Nanobody design against a DUF1499 protein from Rhodohalobacter

The target is a DUF1499 domain-containing protein from Rhodohalobacter sp., or possibly one domain of it. The site spans two helices and neighboring strands and loops. All structures and effects on binding described here come from computational prediction, with no laboratory measurement behind them.

Target sequence: MAVYFPLQGSQTSDIPSNPQMHPDIEECPDSPNCIVVSKRFETEADQLYEFLEKAIADLNPHESEADLSELKIKSVFKIPLFGFKDDVLAIVEADGANSVVHIKSSSRVGYSDLGVNRRRVKKIFRKLESYLIVLNNSD

Starting nanobody, numbered sequentially rather than by an antibody scheme: QVQLQESGGGLVQAGGSLRLSCAVSGISFSRSMLYWYRQAPGKQRELVAIIFLSGRTQYADSAKGRFTISRDNTKNTVYLQMDNLKPEDTAVYYCNATGSAKQYWGQGTQVTVSS

This is the structural model for those sequences.
């Protein structure tokens, strides 16, 4: 029996209460090597963006560019074996005094990613949340 | 080519002060978030201070009230003013610049606080 991680990295938000996907993020195809996650945070959008940018930077993307006016980050990650590339599109959307983070992580080629895109998105959110804890521990 | 060069380290007695500088070239300094980290012998590198794009600052608990991070966009330089230094502050201090979700590190400057 081959050990295989099908269905990892395929589509859909972890939190059904997020009202909708960001219009600049295309839906994932029906493929385990693409994931889109949206999460809401009780932090203003500009501050969340700065932590998100650092969280992504901590993962050392191969290429990255940002549009601060749109609170948007596009990064490319290079898989060490074979040189395959994964794309990350991250956008912060203001929601009043709060914000929503939308992250799409997807492989350019292939079908199975062995959970790489899902783990990357989980790492980004974990780092983002750790920076938010530092901010909230002012007392 | 991105370069970060720390300076201003050295030997100082407990209770004294030092000002570290980090000159940054090869990236847009004004659009970079800037950080100071330190690493003491046998310990993991730890965050000391942050200055965000907004100008807001944050400090590790061990640095609060004693250290001040600042930036001068005309000189493309970030500073760490360290006052009331303690032997526990002895470490190599590194600056970090992060922009467009890419980060860059300096080579570090040694700070040694005696007695």
């Amino acid at each position: 029996m081959a050990v295989y991680f099908p269905l990892q990295g395929s589509q859909t938000s972890d939190i059904p209460s997020n009202p909708q996907m960001h219009p600049d993020i295309e839906e994932c195809p029906d493929s385990p090597n693409c994931i889109v996650v949206s999460k809401r945070f009780e932090t203003e959008a500009d501050q969340l963006y700065e932590f998100l940018e650092k969280a992504i930077a901590d993962l050392n993307p191969h290429e990255s560019e940002a549009d601060l006016s749109e609170l948007k980050i596009k990064s490319v990650f290079k898989i060490p074996l074979f040189g395959f590339k994964d794309d990350v599109l991250a956008i912060v959307e203001a929601d009043g005094a709060n914000s929503v983070v939308h992250i799409k992580s997807s492989s350019r080629v292939g079908y199975s990613d062995l959970g790489v895109n899902r783990r990357r998105v989980k790492k980004i959110f974990r780092k983002l949340e750790s920076y938010l804890i530092v901010l909230n521990n002012s007392d | 080519q991105v370069q970060l060069q720390e300076s201003g380290g050295g030997l100082v007695q407990a209770g004294g002060s030092l000002r570290l500088s980090c000159a940054v070239s090869g990236i847009s300094f004004s659009r970079s978030m800037l950080y100071w980290y330190r690493q003491a012998p046998g310990k993991q590198r730890e965050l000391v201070a942050i200055i965000f794009l907004s100008g807001r600052t944050q400090y590790a608990d061990s640095a609060k009230g004693r250290f001040t991070i600042s930036r001068d966009n005309t000189k493309n330089t970030v500073y760490l003013q360290m006052d009331n230094l303690k032997p526990e502050d002895t470490a190599v201090y590194y600056c970090n610049a992060t922009g467009s979700a890419k980060q860059y590190w300096g080579q570090g400057t040694q700070v040694t606080v005696s007695s």

At the start, the nanobody's Tyr35, Tyr37, Thr98 and Gln103 gather around target Lys54. Its CDR2 lies against target Glu50, Phe51 and Leu135, while the CDR3 backbone hydrogen-bonds to target Glu53 and Ser64. This design is the first lead, and every edit is made to the nanobody that leads at the time.

Design 1. Arg31Trp, in CDR1, scores far below the starting design. Arg31 only grazes target Ala66 and Leu68, and with tryptophan the nanobody cannot be placed reliably. So marginal a contact does not explain so large an effect.

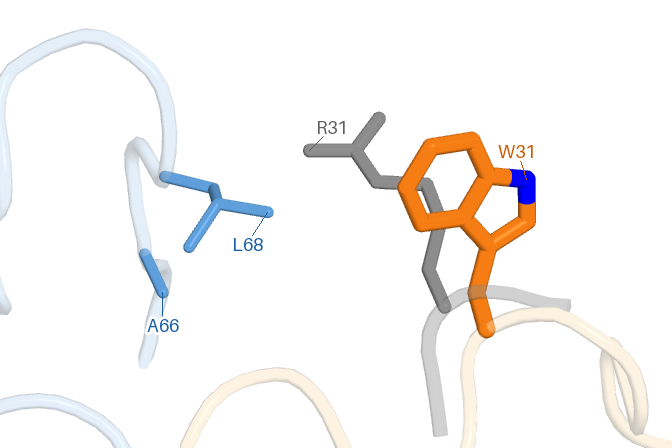
Arg31Trp near target Ala66 and Leu68, with the old side chain in gray, the new one in orange and target residues in blue. The close-ups each come from a single predicted structure, whose polar contacts are dashed; the text follows the consensus of the predictions, so the two can differ.

Design 2. With Thr98Tyr and Ser100Asp in CDR3, predicted affinity falls sharply. Thr98 rests against target Lys54, and Ser100 binds target Glu53 and Ser64 through its backbone, beside Glu65. The variant has no dependable pose. Tyrosine may crowd the helix, or aspartate may be repelled by the glutamates.

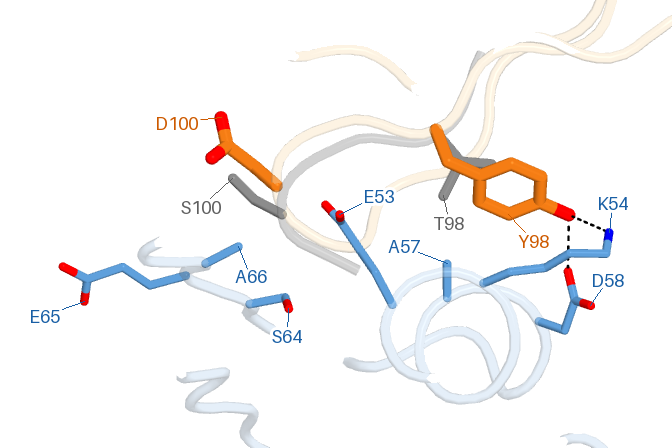
Thr98Tyr and Ser100Asp with target Glu53, Lys54, Ser64 and Glu65.

Design 3. Ala101Trp, also in CDR3, comes out far behind in the prediction. Ala101 touches target Ile56 while its backbone hydrogen-bonds to target Glu53. No convincing complex emerges with tryptophan, probably because a spot that fits a methyl group has no room for an indole.

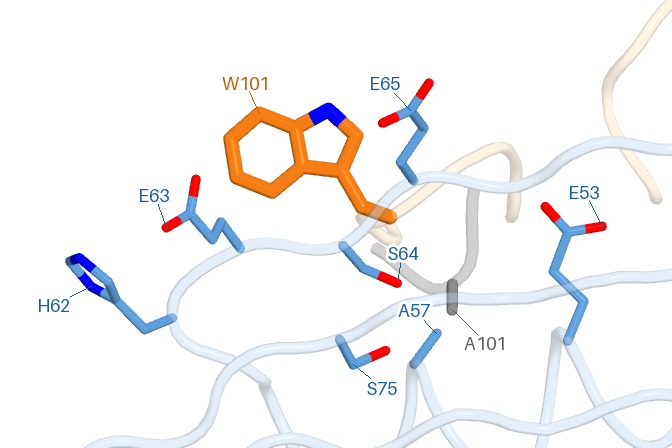
Ala101Trp with target Glu53, Ala57 and Ser64.

Design 4. Phe52Leu, in CDR2, leaves predicted affinity about unchanged and is not kept. Leucine preserves phenylalanine's contacts with target Glu50 and Phe51 and also reaches Gln47. An aromatic ring appears unnecessary for covering this patch.

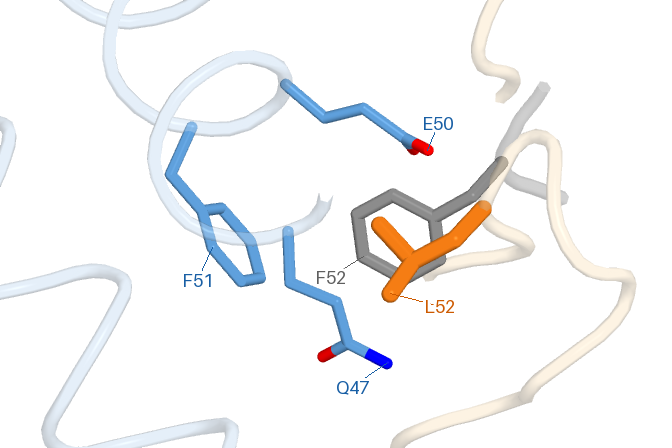
Phe52Leu with target Gln47, Glu50 and Phe51.

Design 5. The CDR1 edit Met33Tyr is predicted to bind worse than the current lead. Like methionine, tyrosine lies against target Glu50, and it adds a hydrogen bond to target Glu53. However, the backbone of nanobody Leu53 loses its bond to Glu50, suggesting that the large ring disturbs the neighboring loop.

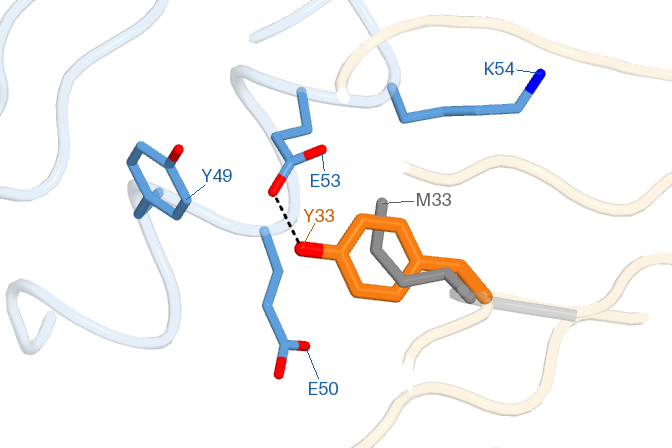
Met33Tyr with target Glu50, Glu53 and Lys54.

Design 6. Under Tyr35Lys, Leu53Pro and Ser100Pro together, the modelled interface deteriorates severely. The pose is too uncertain to read, and any of the edits could be responsible. Lysine puts positive charge where Tyr35 meets target Lys54. Proline lacks an amide hydrogen, which could break the backbone bonds from Leu53 to target Glu50 and from Ser100 to target Glu53 or Ser64.

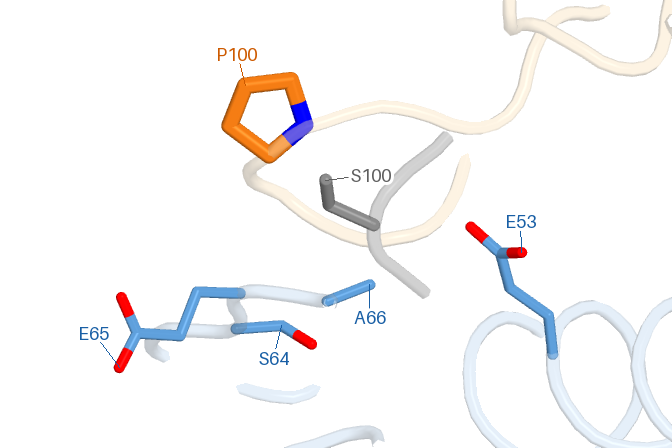
Ser100Pro laid onto the earlier design's pose, with target Glu53, Ser64, Glu65 and Ala66.

Design 7. Arg56Ser in CDR2, with Asn96Thr and Ser100His in CDR3, scores far below the current lead. Arg56 hydrogen-bonds to target Gln47 and touches Leu135, Asn96 brushes target Lys54, and Ser100 sits against the target strand. With no trustworthy placement for the variant, the loss cannot be traced to one edit.

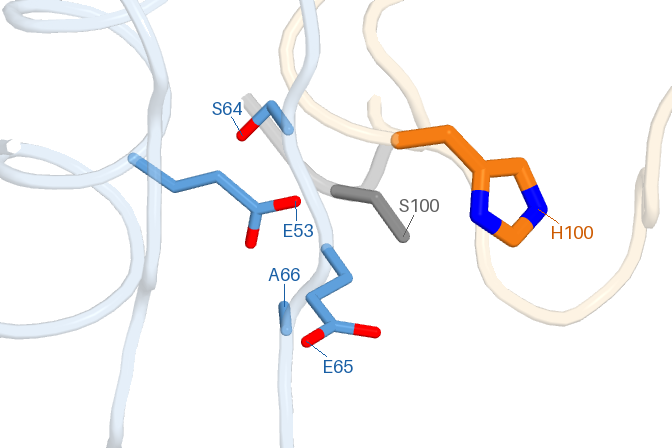
Ser100His laid onto the earlier design's pose, with target Glu53, Ser64, Glu65 and Ala66.

Design 8. With Ser100Asn alone, predicted affinity rises, and this becomes the current lead. Asparagine keeps the backbone bonds to target Glu53 and Ser64 and adds a hydrogen bond to the backbone of target Ala66. Its neutral amide seems well suited to the strand's edge, enough to outweigh nanobody Lys102 losing its bonds to the backbone of target Pro61 and His62.

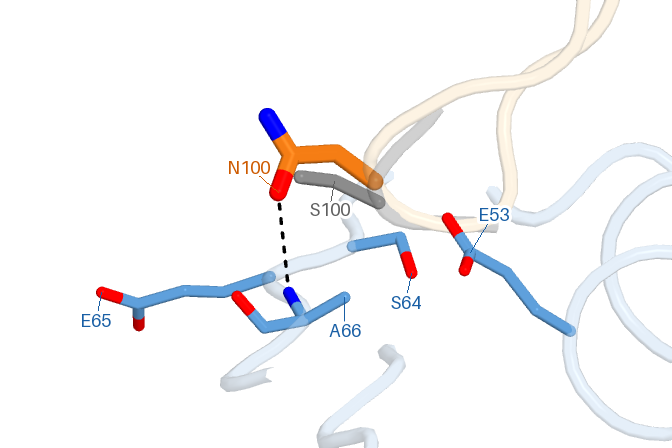
Ser100Asn with target Glu53, Ser64, Glu65 and Ala66.

Design 9. Arg56Lys with Asn100Gln comes out level in the prediction, so the lead stands. Lysine retains the salt bridge that Arg56 now makes with target Glu44, but not its bond to Gln47. Glutamine reproduces asparagine's hydrogen bonds, including the one to target Ala66, so either amide appears to serve.

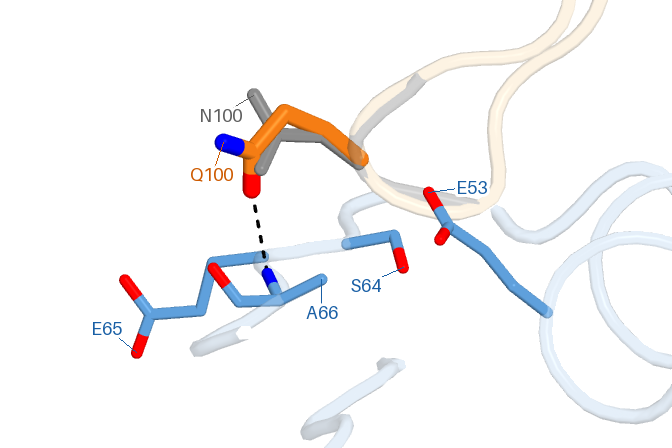
Asn100Gln with target Glu53, Ser64, Glu65 and Ala66.

Design 10. Leu53Ile, in CDR2, scores about the same as the current lead and is set aside. Both residues rest against target Glu50 and hydrogen-bond to it through the backbone, an interaction that need not depend on where the side chain branches.

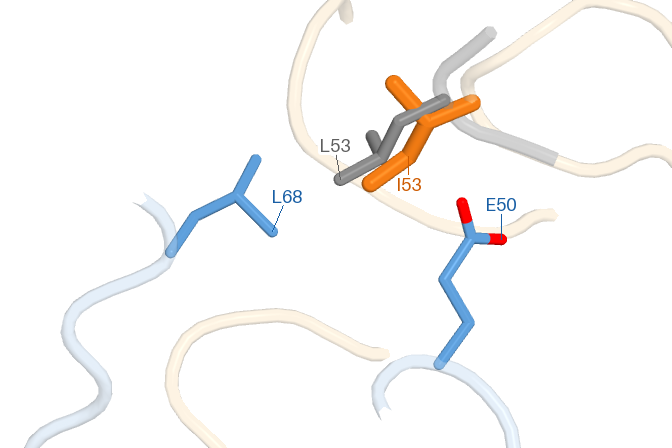
Leu53Ile with target Glu50 and Leu68.

Design 11. Met33His makes no real difference to predicted affinity and is not adopted. Histidine stays against target Glu50 and hydrogen-bonds to target Glu53, while nanobody Leu53 loses its hold on Glu50. Tyrosine made a similar trade and fared worse. Here, new bonds from nanobody Lys102 to target His62 and from Gln103 to target Asn60 may compensate.

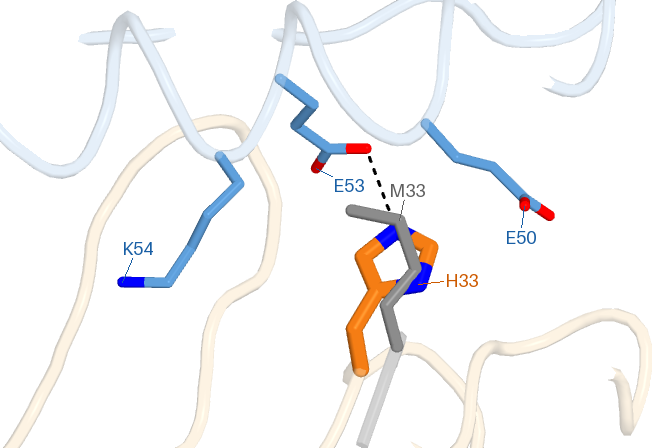
Met33His with target Glu50, Glu53 and Lys54.

Design 12. Phe52Leu returns alongside Lys102Leu in CDR3, and the modelled interface improves, so both are carried forward. Leu52 still covers target Glu50 and Phe51. Leu102 keeps lysine's contact with target Ser64 and adds Pro61, a natural partner for a nonpolar side chain. Nanobody Asn96 and Gln103 gain hydrogen bonds to target Lys54 and Asn60, respectively. The earlier neutral result for Phe52Leu hints that Leu102 matters more, though it is never tested alone.

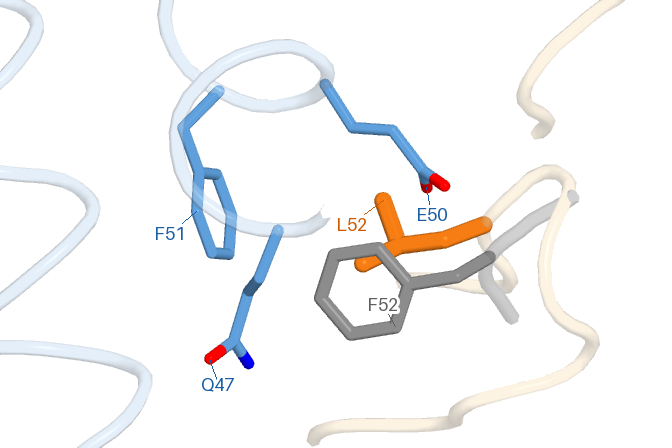
Phe52Leu with target Gln47, Glu50 and Phe51.

Design 13. Arg56Ser, now on its own, is predicted to bind about as well as the current lead, which stays. In this lead Arg56 only skims target Glu44 and Gln47, and serine makes no lasting contact. The arginine seems dispensable here, which casts suspicion on the other edits of design 7.

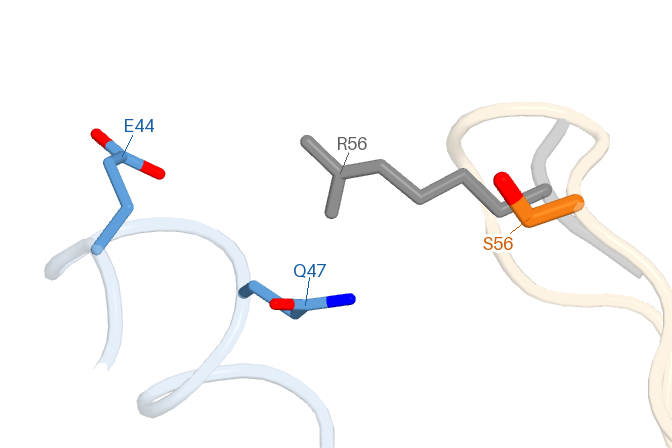
Arg56Ser with target Glu44 and Gln47.

Design 14. When Tyr35Arg is combined with Leu53Val, predicted affinity falls steeply. Tyr35 lies against target Lys54 and Leu53 against target Glu50 and Leu68, but the variant finds no credible pose. As in design 6, a positive charge beside Lys54 is a plausible cause, although position 53 changes both times too.

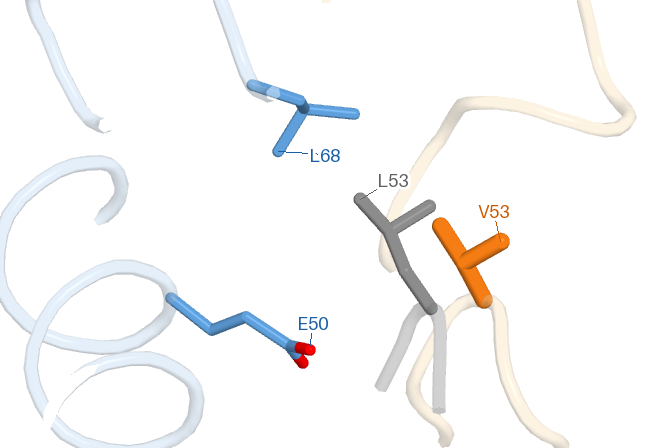
Leu53Val laid onto the earlier design's pose, with target Glu50 and Leu68.

Design 15. Leu52Phe and Gln58Val, both in CDR2, score on a par with the current lead and are not retained. Phenylalanine covers target Glu50 and Phe51 just as leucine does. Valine trades glutamine's contact with target Leu135 for one with Ser138, and nanobody Asn96 loses its bond to target Lys54.

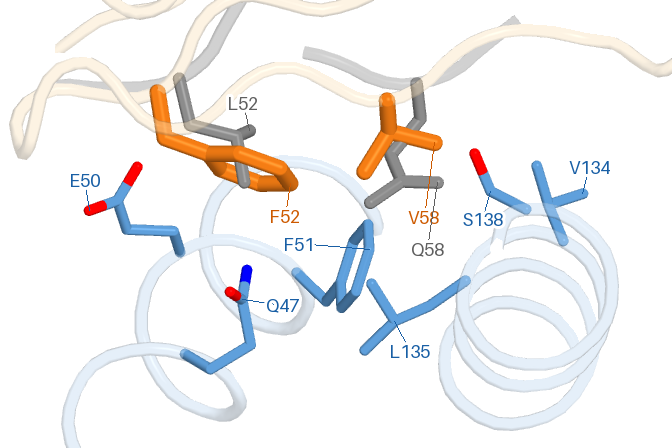
Gln58Val and Leu52Phe with target Glu50, Phe51, Leu135 and Ser138.

Design 16. Gln58Ala comes out ahead in the prediction and takes the lead. Alanine touches target Val134 as well as Leu135. Nanobody Leu47 now meets target Val134, Ile50 meets target Phe51, and Tyr37 hydrogen-bonds to target Tyr131, though some contacts elsewhere lapse, including the Asn96 bond. A methyl group probably lets this face settle closer to the hydrophobic helix than glutamine or branched valine allows.

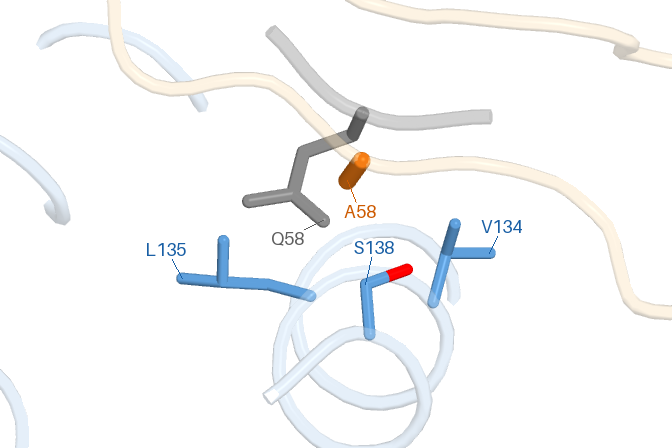
Gln58Ala with target Val134, Leu135 and Ser138.

Design 17. Met33Ser, Leu53Ile and Thr98Val together are predicted to bind better, and all are kept. Serine gives up most of methionine's contact with target Glu50 and Glu53, while Ile53 holds Glu50 as leucine did. Valine, a nonpolar counterpart of threonine, extends its contact from target Lys54 to Glu53 and Ala57. Nanobody Ser54 gains a backbone bond to Glu50, and Asn96 replaces Gln103 in bonding to Lys54. Leu53Ile was neutral alone, which points toward the other edits without separating them.

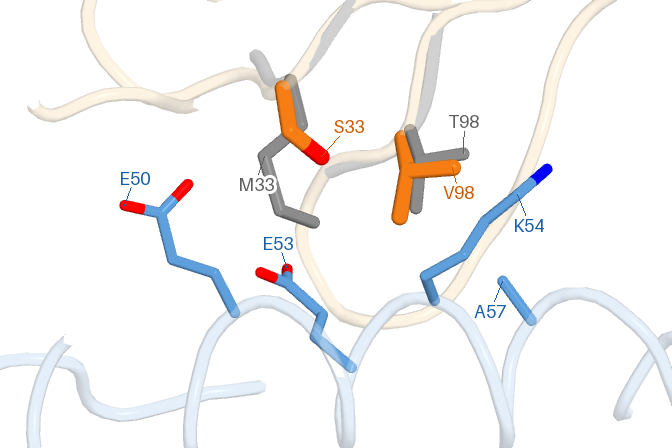
Thr98Val and Met33Ser with target Glu50, Glu53, Lys54 and Ala57.

Design 18. Tyr59Leu, in CDR2, leaves the modelled interface about as good as before and is not kept. Either residue hydrogen-bonds to target Ser138 through its backbone, which likely explains why the side chain matters little.

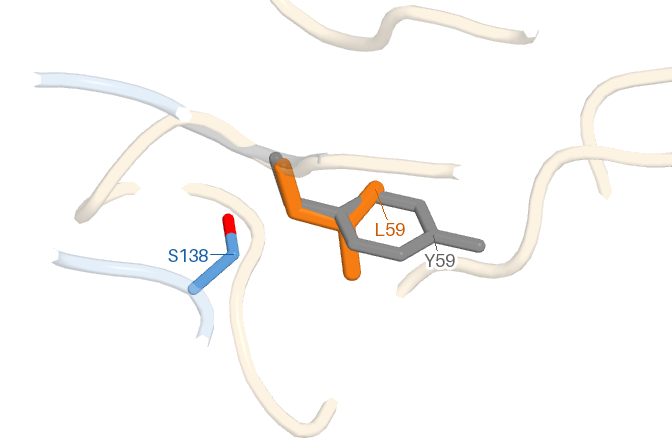
Tyr59Leu with target Ser138.

Design 17 is the best overall, with a confidently modelled interface and predicted binding far better than the start. It carries Met33Ser, Phe52Leu, Leu53Ile, Gln58Ala, Thr98Val, Ser100Asn and Lys102Leu.

Final nanobody: QVQLQESGGGLVQAGGSLRLSCAVSGISFSRSSLYWYRQAPGKQRELVAIILISGRTAYADSAKGRFTISRDNTKNTVYLQMDNLKPEDTAVYYCNAVGNALQYWGQGTQVTVSS

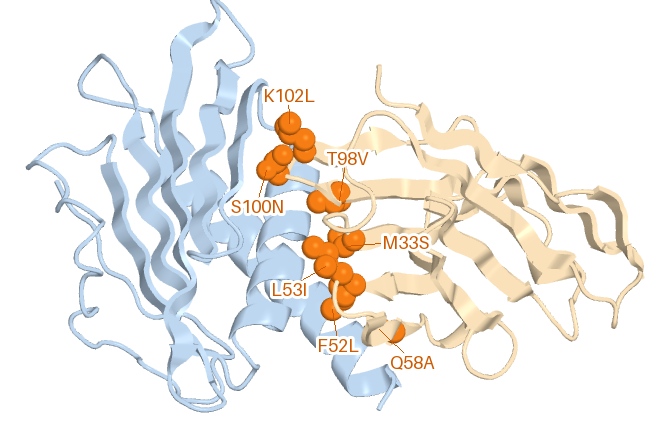
The final complex, with the target in pale blue, the nanobody in pale orange and side chains that differ from the start as orange spheres.

The predictions favor a binder that surrounds target Lys54 with uncharged side chains: Tyr35 and Val98 for packing, Tyr37 and Asn96 for hydrogen bonds. They also favor backbone bonds to the target's glutamates, from nanobody positions 53 and 54 to Glu50 and from 100 and 101 to Glu53. Position 100 does well with a neutral amide that reaches the backbone of target Ala66, with alanine beside it at 101 and leucine at 102.

Against the target's hydrophobic patch of Phe51, Tyr131, Val134 and Leu135, the predictions favor alanine at nanobody position 58, which comes with added contacts from Leu47 and Ile50. Position 52 accepts leucine or phenylalanine, 53 accepts leucine or isoleucine, and 56 and 59 tolerate the substitutions tried alone.

The clearest things to avoid, by these predictions, are tryptophan at nanobody positions 31 or 101 and tyrosine at 33. Positive charge at 35, tyrosine at 98, proline or valine at 53, and aspartate, histidine or proline at 100 are also suspect, though each appears only in combination with other edits.